Mutating a nanobody against a YbaB/EbfC family protein

The starting design is a 119-residue nanobody modelled against a YbaB/EbfC family DNA-binding protein from Nocardiaceae, where it sits across a loop and the neighbouring helix and strand. All structures and binding effects described here are computed, not measured.

Target: MTHARTTELDALVGRVQHRLDILRETHEQLDRIRFRVTSPDNLVTVVADGSGAMVELELAENLRSVSARRLSSTIATVAADAALAALDQREAILQSLQASLTDS

Starting design: QVQLQESGGGLVQAGGSLRLSCAASGFTFSLYMMGWYRQAPGKEREFVAAIFRTGSTIYADSVKGRFTISRDNAKNTVYLQMNSLKPEDTAVYYCAAWRPIYNGSKEYWGQGTQVTVSS

The two are predicted to dock like this:
């Protein structure tokens, strides 16, 4: 058994383990993405996840004077804004992953 | 060094029109939702209108159909066209900007411009 071949295998395993750690860390960052957006009139709050999906919707308790059309339009607008914010962060995280894997 | 500078306020007769402008600097304008609030003497500040980065708009019910918010991202400016003005629209009008961030938001406010509607 040559000591040089064992050292080469150890180095290869080390590089693979490092890249796997980077991928695991990135996966955890993506899973943690949550953006909470509240409408300027304080009636609607949406939370979006890293896929841009709405995972929470909160409505103010006092909606008596708010038309259904205004409320539904506000929900749709806030959800879109929350999704855009979450997807922007997802893109930034993926760009950081790409930089880490190309290893400058 | 963020600045929101309102202009276009003044005195106008009931039924008249005004156009407010808010010029923004010191931040990436296209990433922010923009809006207008107003405060009449002796009253709390109230929401008037907002325009999201997508271009979607929301209005307080008291101004819907009379006021129009718009934005020009190339000029870093948000506008409020106010038509069919009433004495109850008399207030100081404030421009505001918001952006969601992790665990909060960034928000900025202008100094305000006076709008007075005489009967």
């Amino acid at each position: 058994m040559t000591h040089a071949r064992t050292t080469e295998l150890d180095a290869l395993v080390g590089r693979v383990q490092h890249r796997l750690d980077i991928l695991r860390e990135t996966h955890e960052q993506l899973d943690r993405i949550r953006f909470r957006v509240t409408s300027p009139d304080n009636l609607v709050t949406v939370v979006a996840d890293g896929s841009g999906a709405m995972v929470e919707l909160e409505l103010a308790e006092n909606l008596r004077s708010v038309s259904a059309r205004r409320l539904s339009s506000t929900i749709a607008t806030v959800a879109a804004d929350a999704a855009l914010a979450a997807l922007d962060q997802r893109e930034a995280i993926l760009q950081s992953l790409q930089a880490s894997l190309t290893d400058s | 060094q963020v600045q929101l500078q309102e202009s276009g306020g003044g005195l106008v007769q009931a039924g008249g029109s005004l156009r407010l402008s808010c010029a923004a600097s010191g931040f990436t304008f296209s990433l922010y939702m923009m809006g207008w609030y107003r405060q009449a003497p002796g009253k709390e500040r109230e929401f008037v209108a907002a325009i999201f980065r997508t271009g979607s708009t929301i209005y307080a019910d008291s101004v819907k159909g009379r006021f129009t918010i718009s934005r020009d991202n190339a000029k870093n400016t948000v506008y409020l066209q106010m038509n069919s003005l009433k004495p109850e629209d008399t207030a100081v009008y404030y421009c505001a900007a918001w952006r969601p961030i992790y665990n909060g938001s960034k928000e900025y406010w202008g100094q305000g411009t006076q709008v007075t509607v005489s009967s």

Residues are numbered sequentially along each chain, without an antibody scheme. Binder Met33, Phe47, Ala50, Phe52 and Ile58 gather around Pro40 in the target loop, and binder Tyr37 hydrogen-bonds to that proline's backbone. CDR2 also lies against the target helix, where binder Arg53 forms a salt bridge with Asp88. The binder's framework Asp61 pairs with target Arg70, and CDR3 reaches the target strand at Val37.

1. Phe52Leu changes a CDR2 residue whose ring rests on target Pro40 and on Thr77, Val78 and Asp81 in the helix. The modelled interaction gets much weaker than in the starting design. No reliable binding arrangement emerges, perhaps because leucine lacks the broad face needed to span loop and helix.

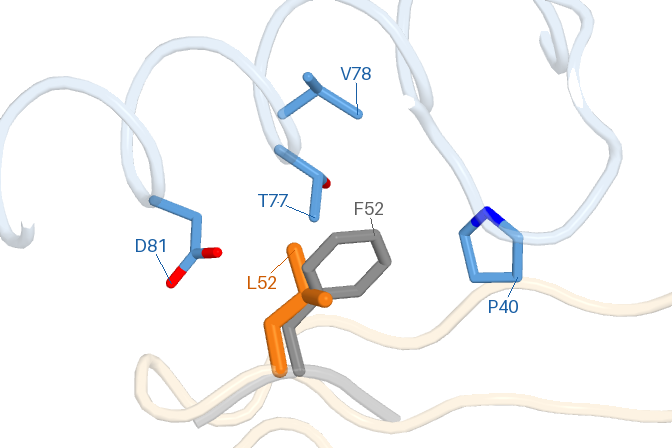
Phe52Leu, with the old side chain in gray, the new one in orange and target Pro40, Thr77, Val78 and Asp81 in blue. Only one of the repeated predictions is pictured each time, with dashes for its possible hydrogen bonds; a bond that most other predictions lack is treated as absent in the text.

2. Ser56Leu replaces a small polar CDR2 residue lying against target Thr77. The mutation is predicted to be deleterious and is dropped. The nanobody can no longer be placed with confidence; a bulky nonpolar group may be a poor partner for this polar spot on the helix.

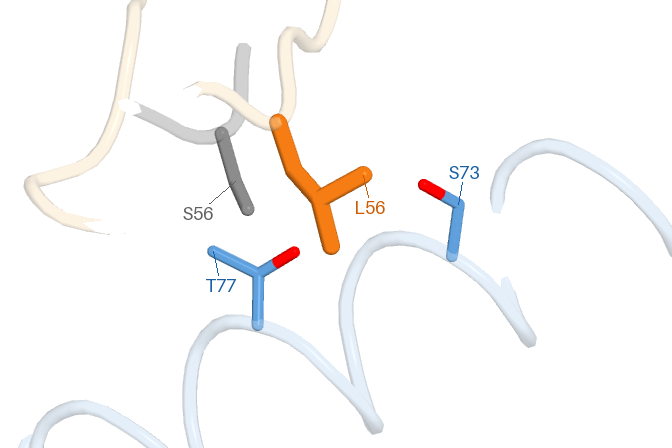
Ser56Leu beside target Ser73 and Thr77.

3. Pro100Ala alters the CDR3 residue that touches target Val37. The modelled interface improves, making this mutant the best design so far. Ala100 contacts target Phe35, further along the same strand. Removing the proline ring plausibly lets CDR3 settle differently against this hydrophobic patch.

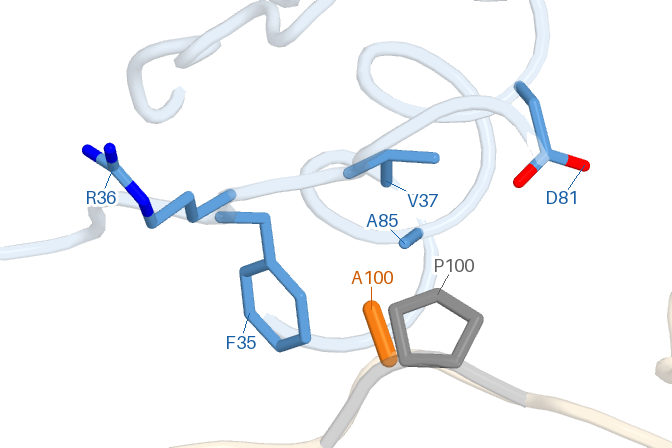
Pro100Ala with target Phe35, Arg36, Val37, Asp81 and Ala85.

4. Ser56Asn puts an amide in place of the CDR2 hydroxyl next to target Thr77. The predicted effect is neutral, so serine stays. Asn56 keeps the Thr77 contact, and binder Tyr59 gains a backbone hydrogen bond to target Arg70 without evident benefit. Set beside the leucine mutant, this suggests that position 56 accepts extra size if the side chain remains polar.

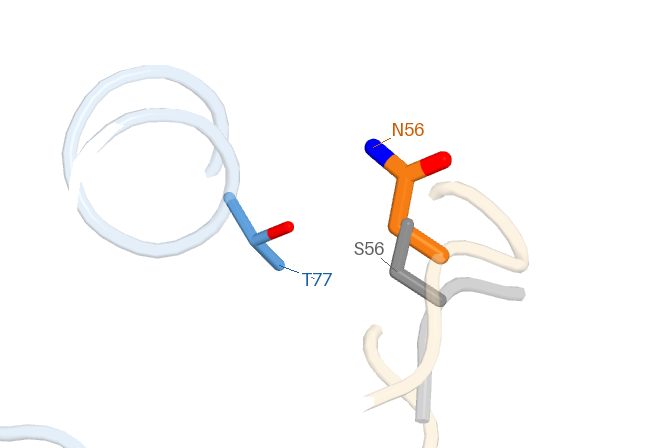
Ser56Asn next to target Thr77.

5. Ala50Phe and Ala100Leu together enlarge two binder alanines, one in CDR2 against target Pro40 and one in CDR3 against target Phe35. The modelled interface deteriorates sharply, and neither is kept. There is no dependable model of the new contacts. Crowding is a reasonable guess, but it could arise at either site.

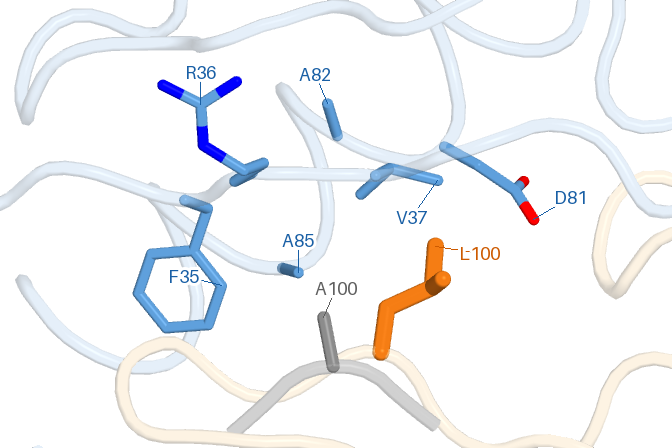
Ala100Leu, one of the paired mutations, near target Phe35, Val37, Asp81 and Ala85.

6. Met33Tyr in CDR1 and Ile58Ser in CDR2 change two side chains that both touch target Pro40. The pair is predicted to be strongly deleterious and is discarded. The binder's placement becomes uncertain. Tyrosine may crowd the proline, serine may remove nonpolar cover from it, or both.

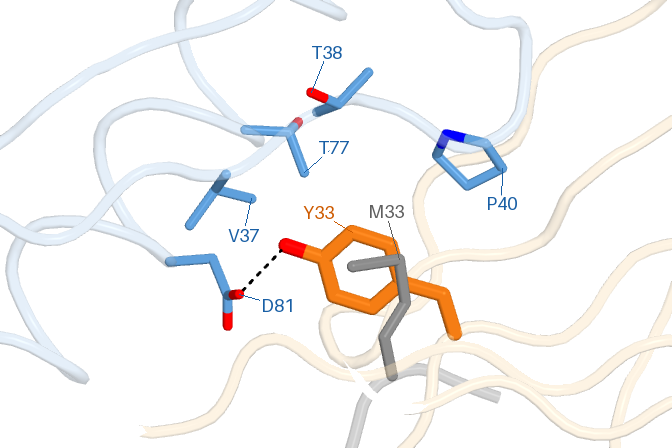
Met33Tyr, one of the paired mutations, with target Val37, Thr38, Pro40, Thr77 and Asp81.

7. Phe52His puts a smaller, polar ring where the binder meets target Pro40, Thr77, Val78 and Asp81. Relative to the best design so far, the modelled interaction gets far weaker. No convincing complex forms, which suggests that a flat ring is insufficient without phenylalanine's size and hydrophobicity.

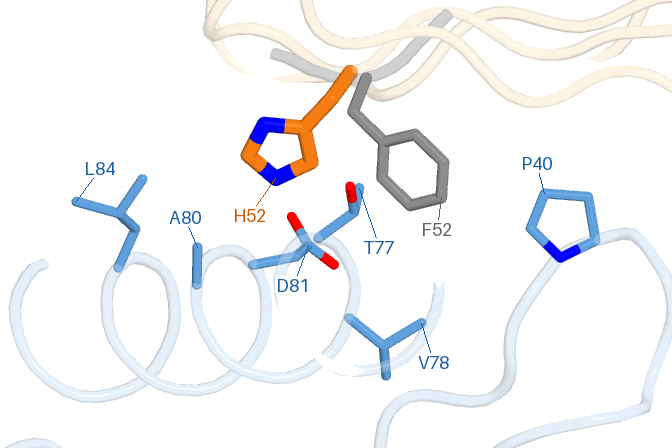
Phe52His among target Pro40, Thr77, Val78, Ala80, Asp81 and Leu84.

8. Arg53Tyr comes with Ile58Leu, both in CDR2. The arginine lies against target Leu84 and pairs with Asp88, while the isoleucine touches target Pro40. A large deterioration of the modelled interface follows, and the pair is dropped. The new contacts cannot be read reliably. Tyrosine cannot form the salt bridge, a likely cost, although this mutant does not separate the two mutations.

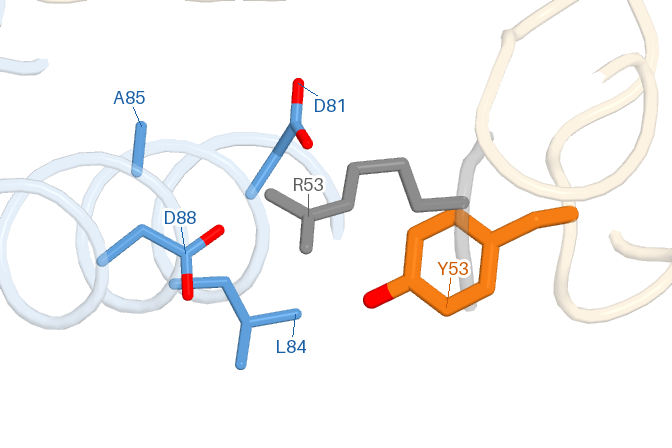
Arg53Tyr, one of the paired mutations, facing target Asp81, Leu84, Ala85 and Asp88.

9. Phe52Met and Arg53His replace the binder ring spanning target Pro40 and the helix, along with the arginine that meets target Leu84 and Asp88. Together they are predicted to be highly deleterious, so both original residues stay. The complex is left poorly defined. Methionine has no flat face, and histidine is short and mostly uncharged, so either could be responsible.

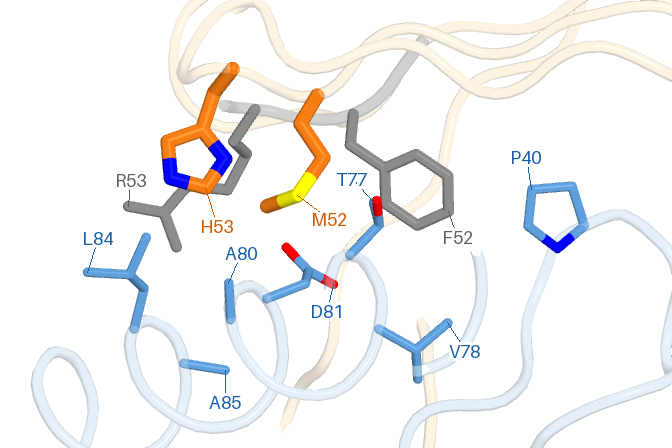
Phe52Met and Arg53His with target residues including Pro40, Thr77, Asp81 and Leu84.

10. Ala50Tyr on its own swaps the CDR2 methyl group touching target Pro40 for a phenolic side chain. The modelled interaction becomes much weaker, and alanine is retained. No trustworthy placement is found. A large ring probably fills space that the proline needs, which would also fit the earlier mutant containing Ala50Phe.

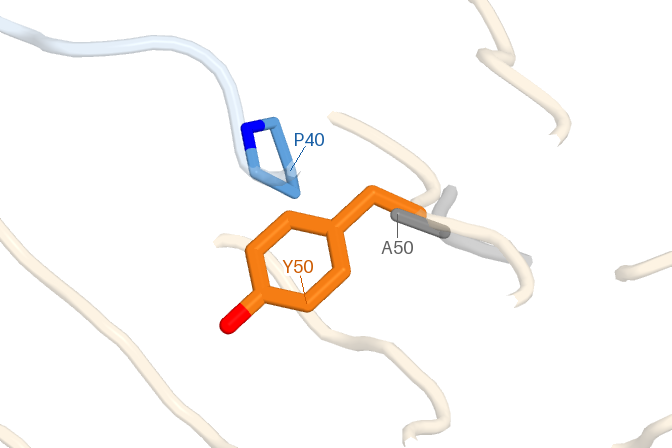
Ala50Tyr beside target Pro40.

11. Phe52Leu is now made in the design carrying Ala100, where the ring still contacts target Pro40, Thr77, Val78 and Asp81. The modelled interface again deteriorates severely. With the binder once more lacking a settled position, the CDR3 change does not appear to relieve the need for phenylalanine.

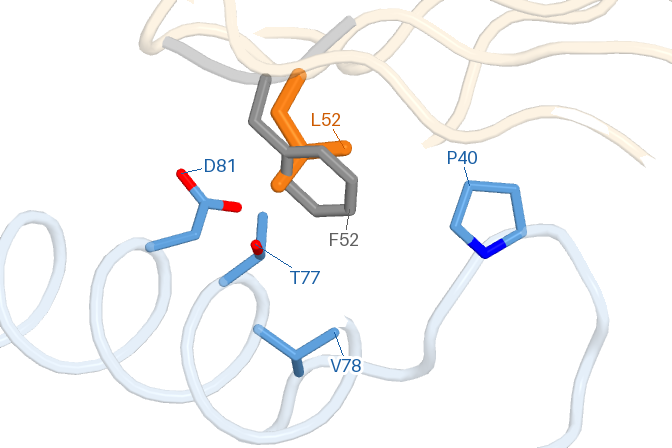
Phe52Leu with target Pro40, Thr77, Val78 and Asp81.

12. Ile58Leu and Tyr59Phe alter adjacent CDR2 residues, the first resting on target Pro40 and the second only grazing target Arg70. The modelled interaction gets stronger, and both enter the best design so far. Leu58 still meets Pro40 and Phe59 remains marginal to Arg70, so the contacts do not explain the gain. Since leucine is acceptable here, Arg53Tyr looks the likelier cause of the loss in mutant 8.

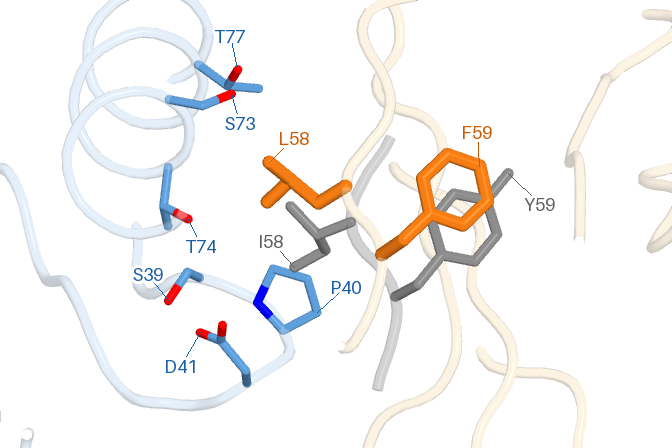
Ile58Leu and Tyr59Phe with target Ser39, Pro40, Asp41, Ser73, Thr74 and Thr77.

13. Met33Ala shortens the CDR1 side chain on target Pro40, while Phe59Trp enlarges the CDR2 ring that brushes target Arg70. This combination is predicted to be beneficial, and both mutations are carried forward. Ala33 makes no consistent target contact and Trp59 hardly reaches Arg70, but Trp98 in CDR3 now lies against Pro40. Trimming the methionine may make room for that contact, though neither mutation is tested alone.

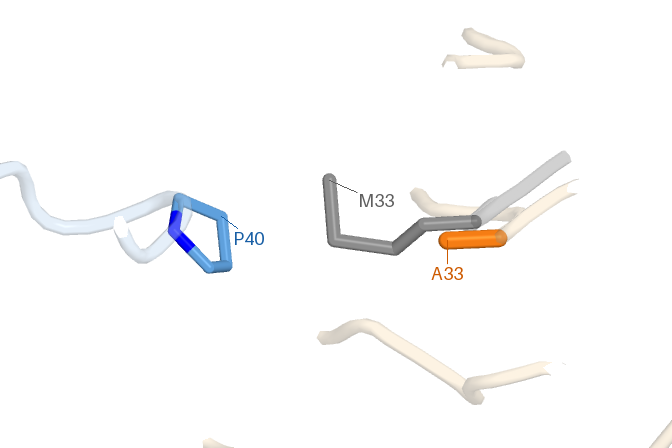
Met33Ala, one of the paired mutations, near target Pro40.

14. Phe52His is repeated in this updated binder, whose phenylalanine touches target Pro40, Thr77 and Asp81. The predicted effect is strongly deleterious, and Phe52 stays. The mutant has no well-defined docking position, so the Trp98 contact apparently cannot compensate for a smaller, more polar ring at 52.

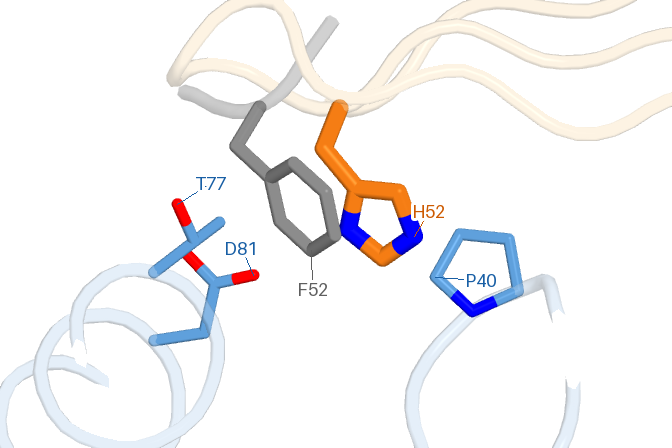
Phe52His beside target Pro40, Thr77 and Asp81.

15. Ile101Leu moves the branch point of a CDR3 side chain at the fringe of target Phe35. The modelled interaction gets weaker, so isoleucine is kept. Leu101 makes similarly scant contact with Phe35, which leaves the loss unexplained; an effect on the shape of CDR3 is possible.

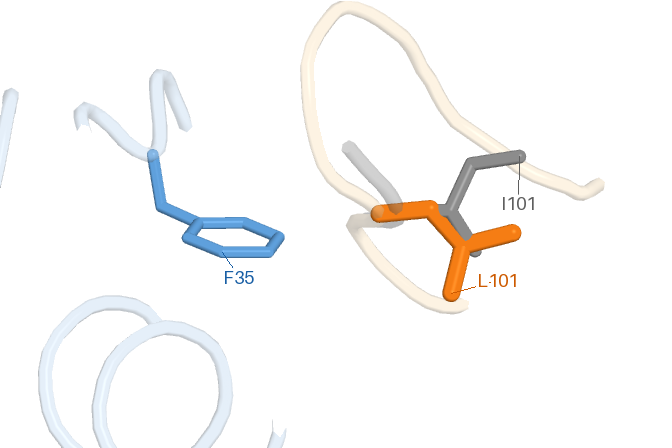
Ile101Leu near target Phe35.

16. Tyr102Pro replaces a CDR3 ring that only skims target Arg32 and Phe35. The modelled interface improves, and the proline joins the best design so far. Pro102 sits against Phe35. Proline rings often pair well with aromatic faces, and the restricted backbone may also steady this part of CDR3.

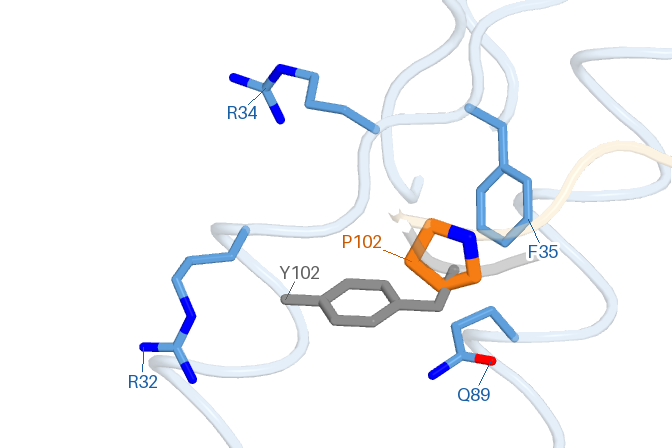
Tyr102Pro with target Arg32, Arg34, Phe35 and Gln89.

17. Trp98Gly removes the CDR3 indole lying on target Pro40. The modelled interaction gets far weaker, and the mutation is not kept. Gly98 has no lasting contact with the target, and the nanobody docks differently. Lost cover over the proline and a more flexible CDR3 could both contribute.

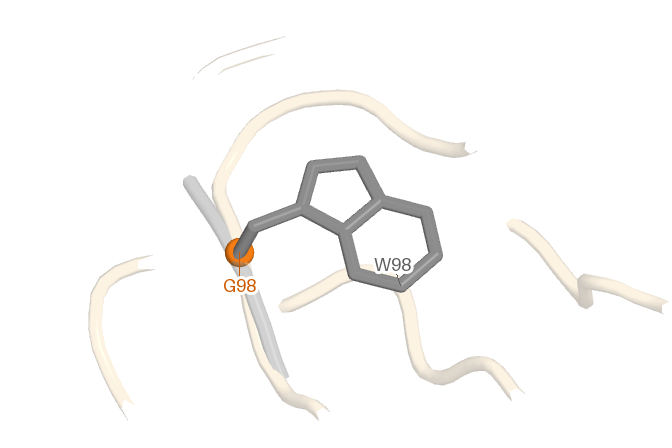
Trp98Gly, with the old binder laid onto the new pose and no target residue close enough to be drawn.

The best design overall is mutant 16, which carries Met33Ala, Ile58Leu, Tyr59Trp, Pro100Ala and Tyr102Pro. Its modelled interaction is much stronger than that of the starting design, and its interface is predicted with confidence.

Final design: QVQLQESGGGLVQAGGSLRLSCAASGFTFSLYAMGWYRQAPGKEREFVAAIFRTGSTLWADSVKGRFTISRDNAKNTVYLQMNSLKPEDTAVYYCAAWRAIPNGSKEYWGQGTQVTVSS

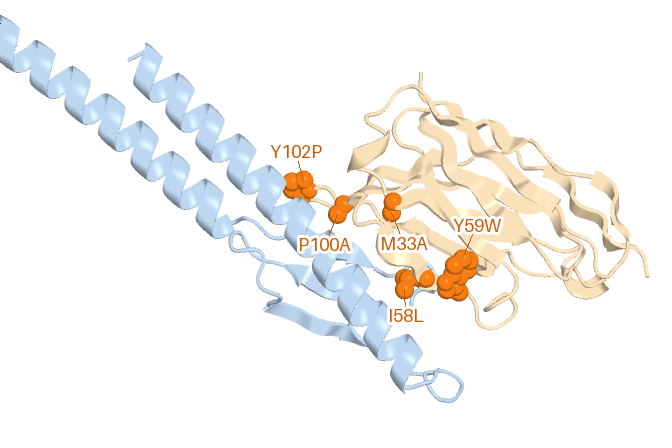
The final complex, with the target in pale blue, the binder in pale orange and side chains that differ from the start as orange spheres.

The predictions favor a binder that surrounds target Pro40 with aromatic and aliphatic side chains, here Phe47, Phe52, Leu58 and Trp98, while Tyr37 hydrogen-bonds to the proline's backbone. Phenylalanine at binder position 52, which also reaches the helix, is preferred to every alternative tried. Small residues suit the spaces nearby: alanine at 50, and alanine at 33 at least when paired with Trp59.

Along the target helix, the favored design keeps opposite charges facing each other, with binder Arg53 against Asp88 and binder Asp61 against Arg70, and offers a modest polar side chain at 56 to target Thr77. The roles of binder Tyr37, Phe47 and Asp61 rest on modelled contacts alone, since none is mutated. Near target Phe35, CDR3 does best with Ala100, Ile101 and Pro102, so the value of a proline depends on its exact position.

The predictions argue against leucine or histidine at binder position 52, a large ring at 50, leucine at 56 or 101, and stripping the side chain from Trp98. Replacing Arg53, or introducing Tyr33 or Ser58, also looks unfavorable, though that evidence comes only from double mutants.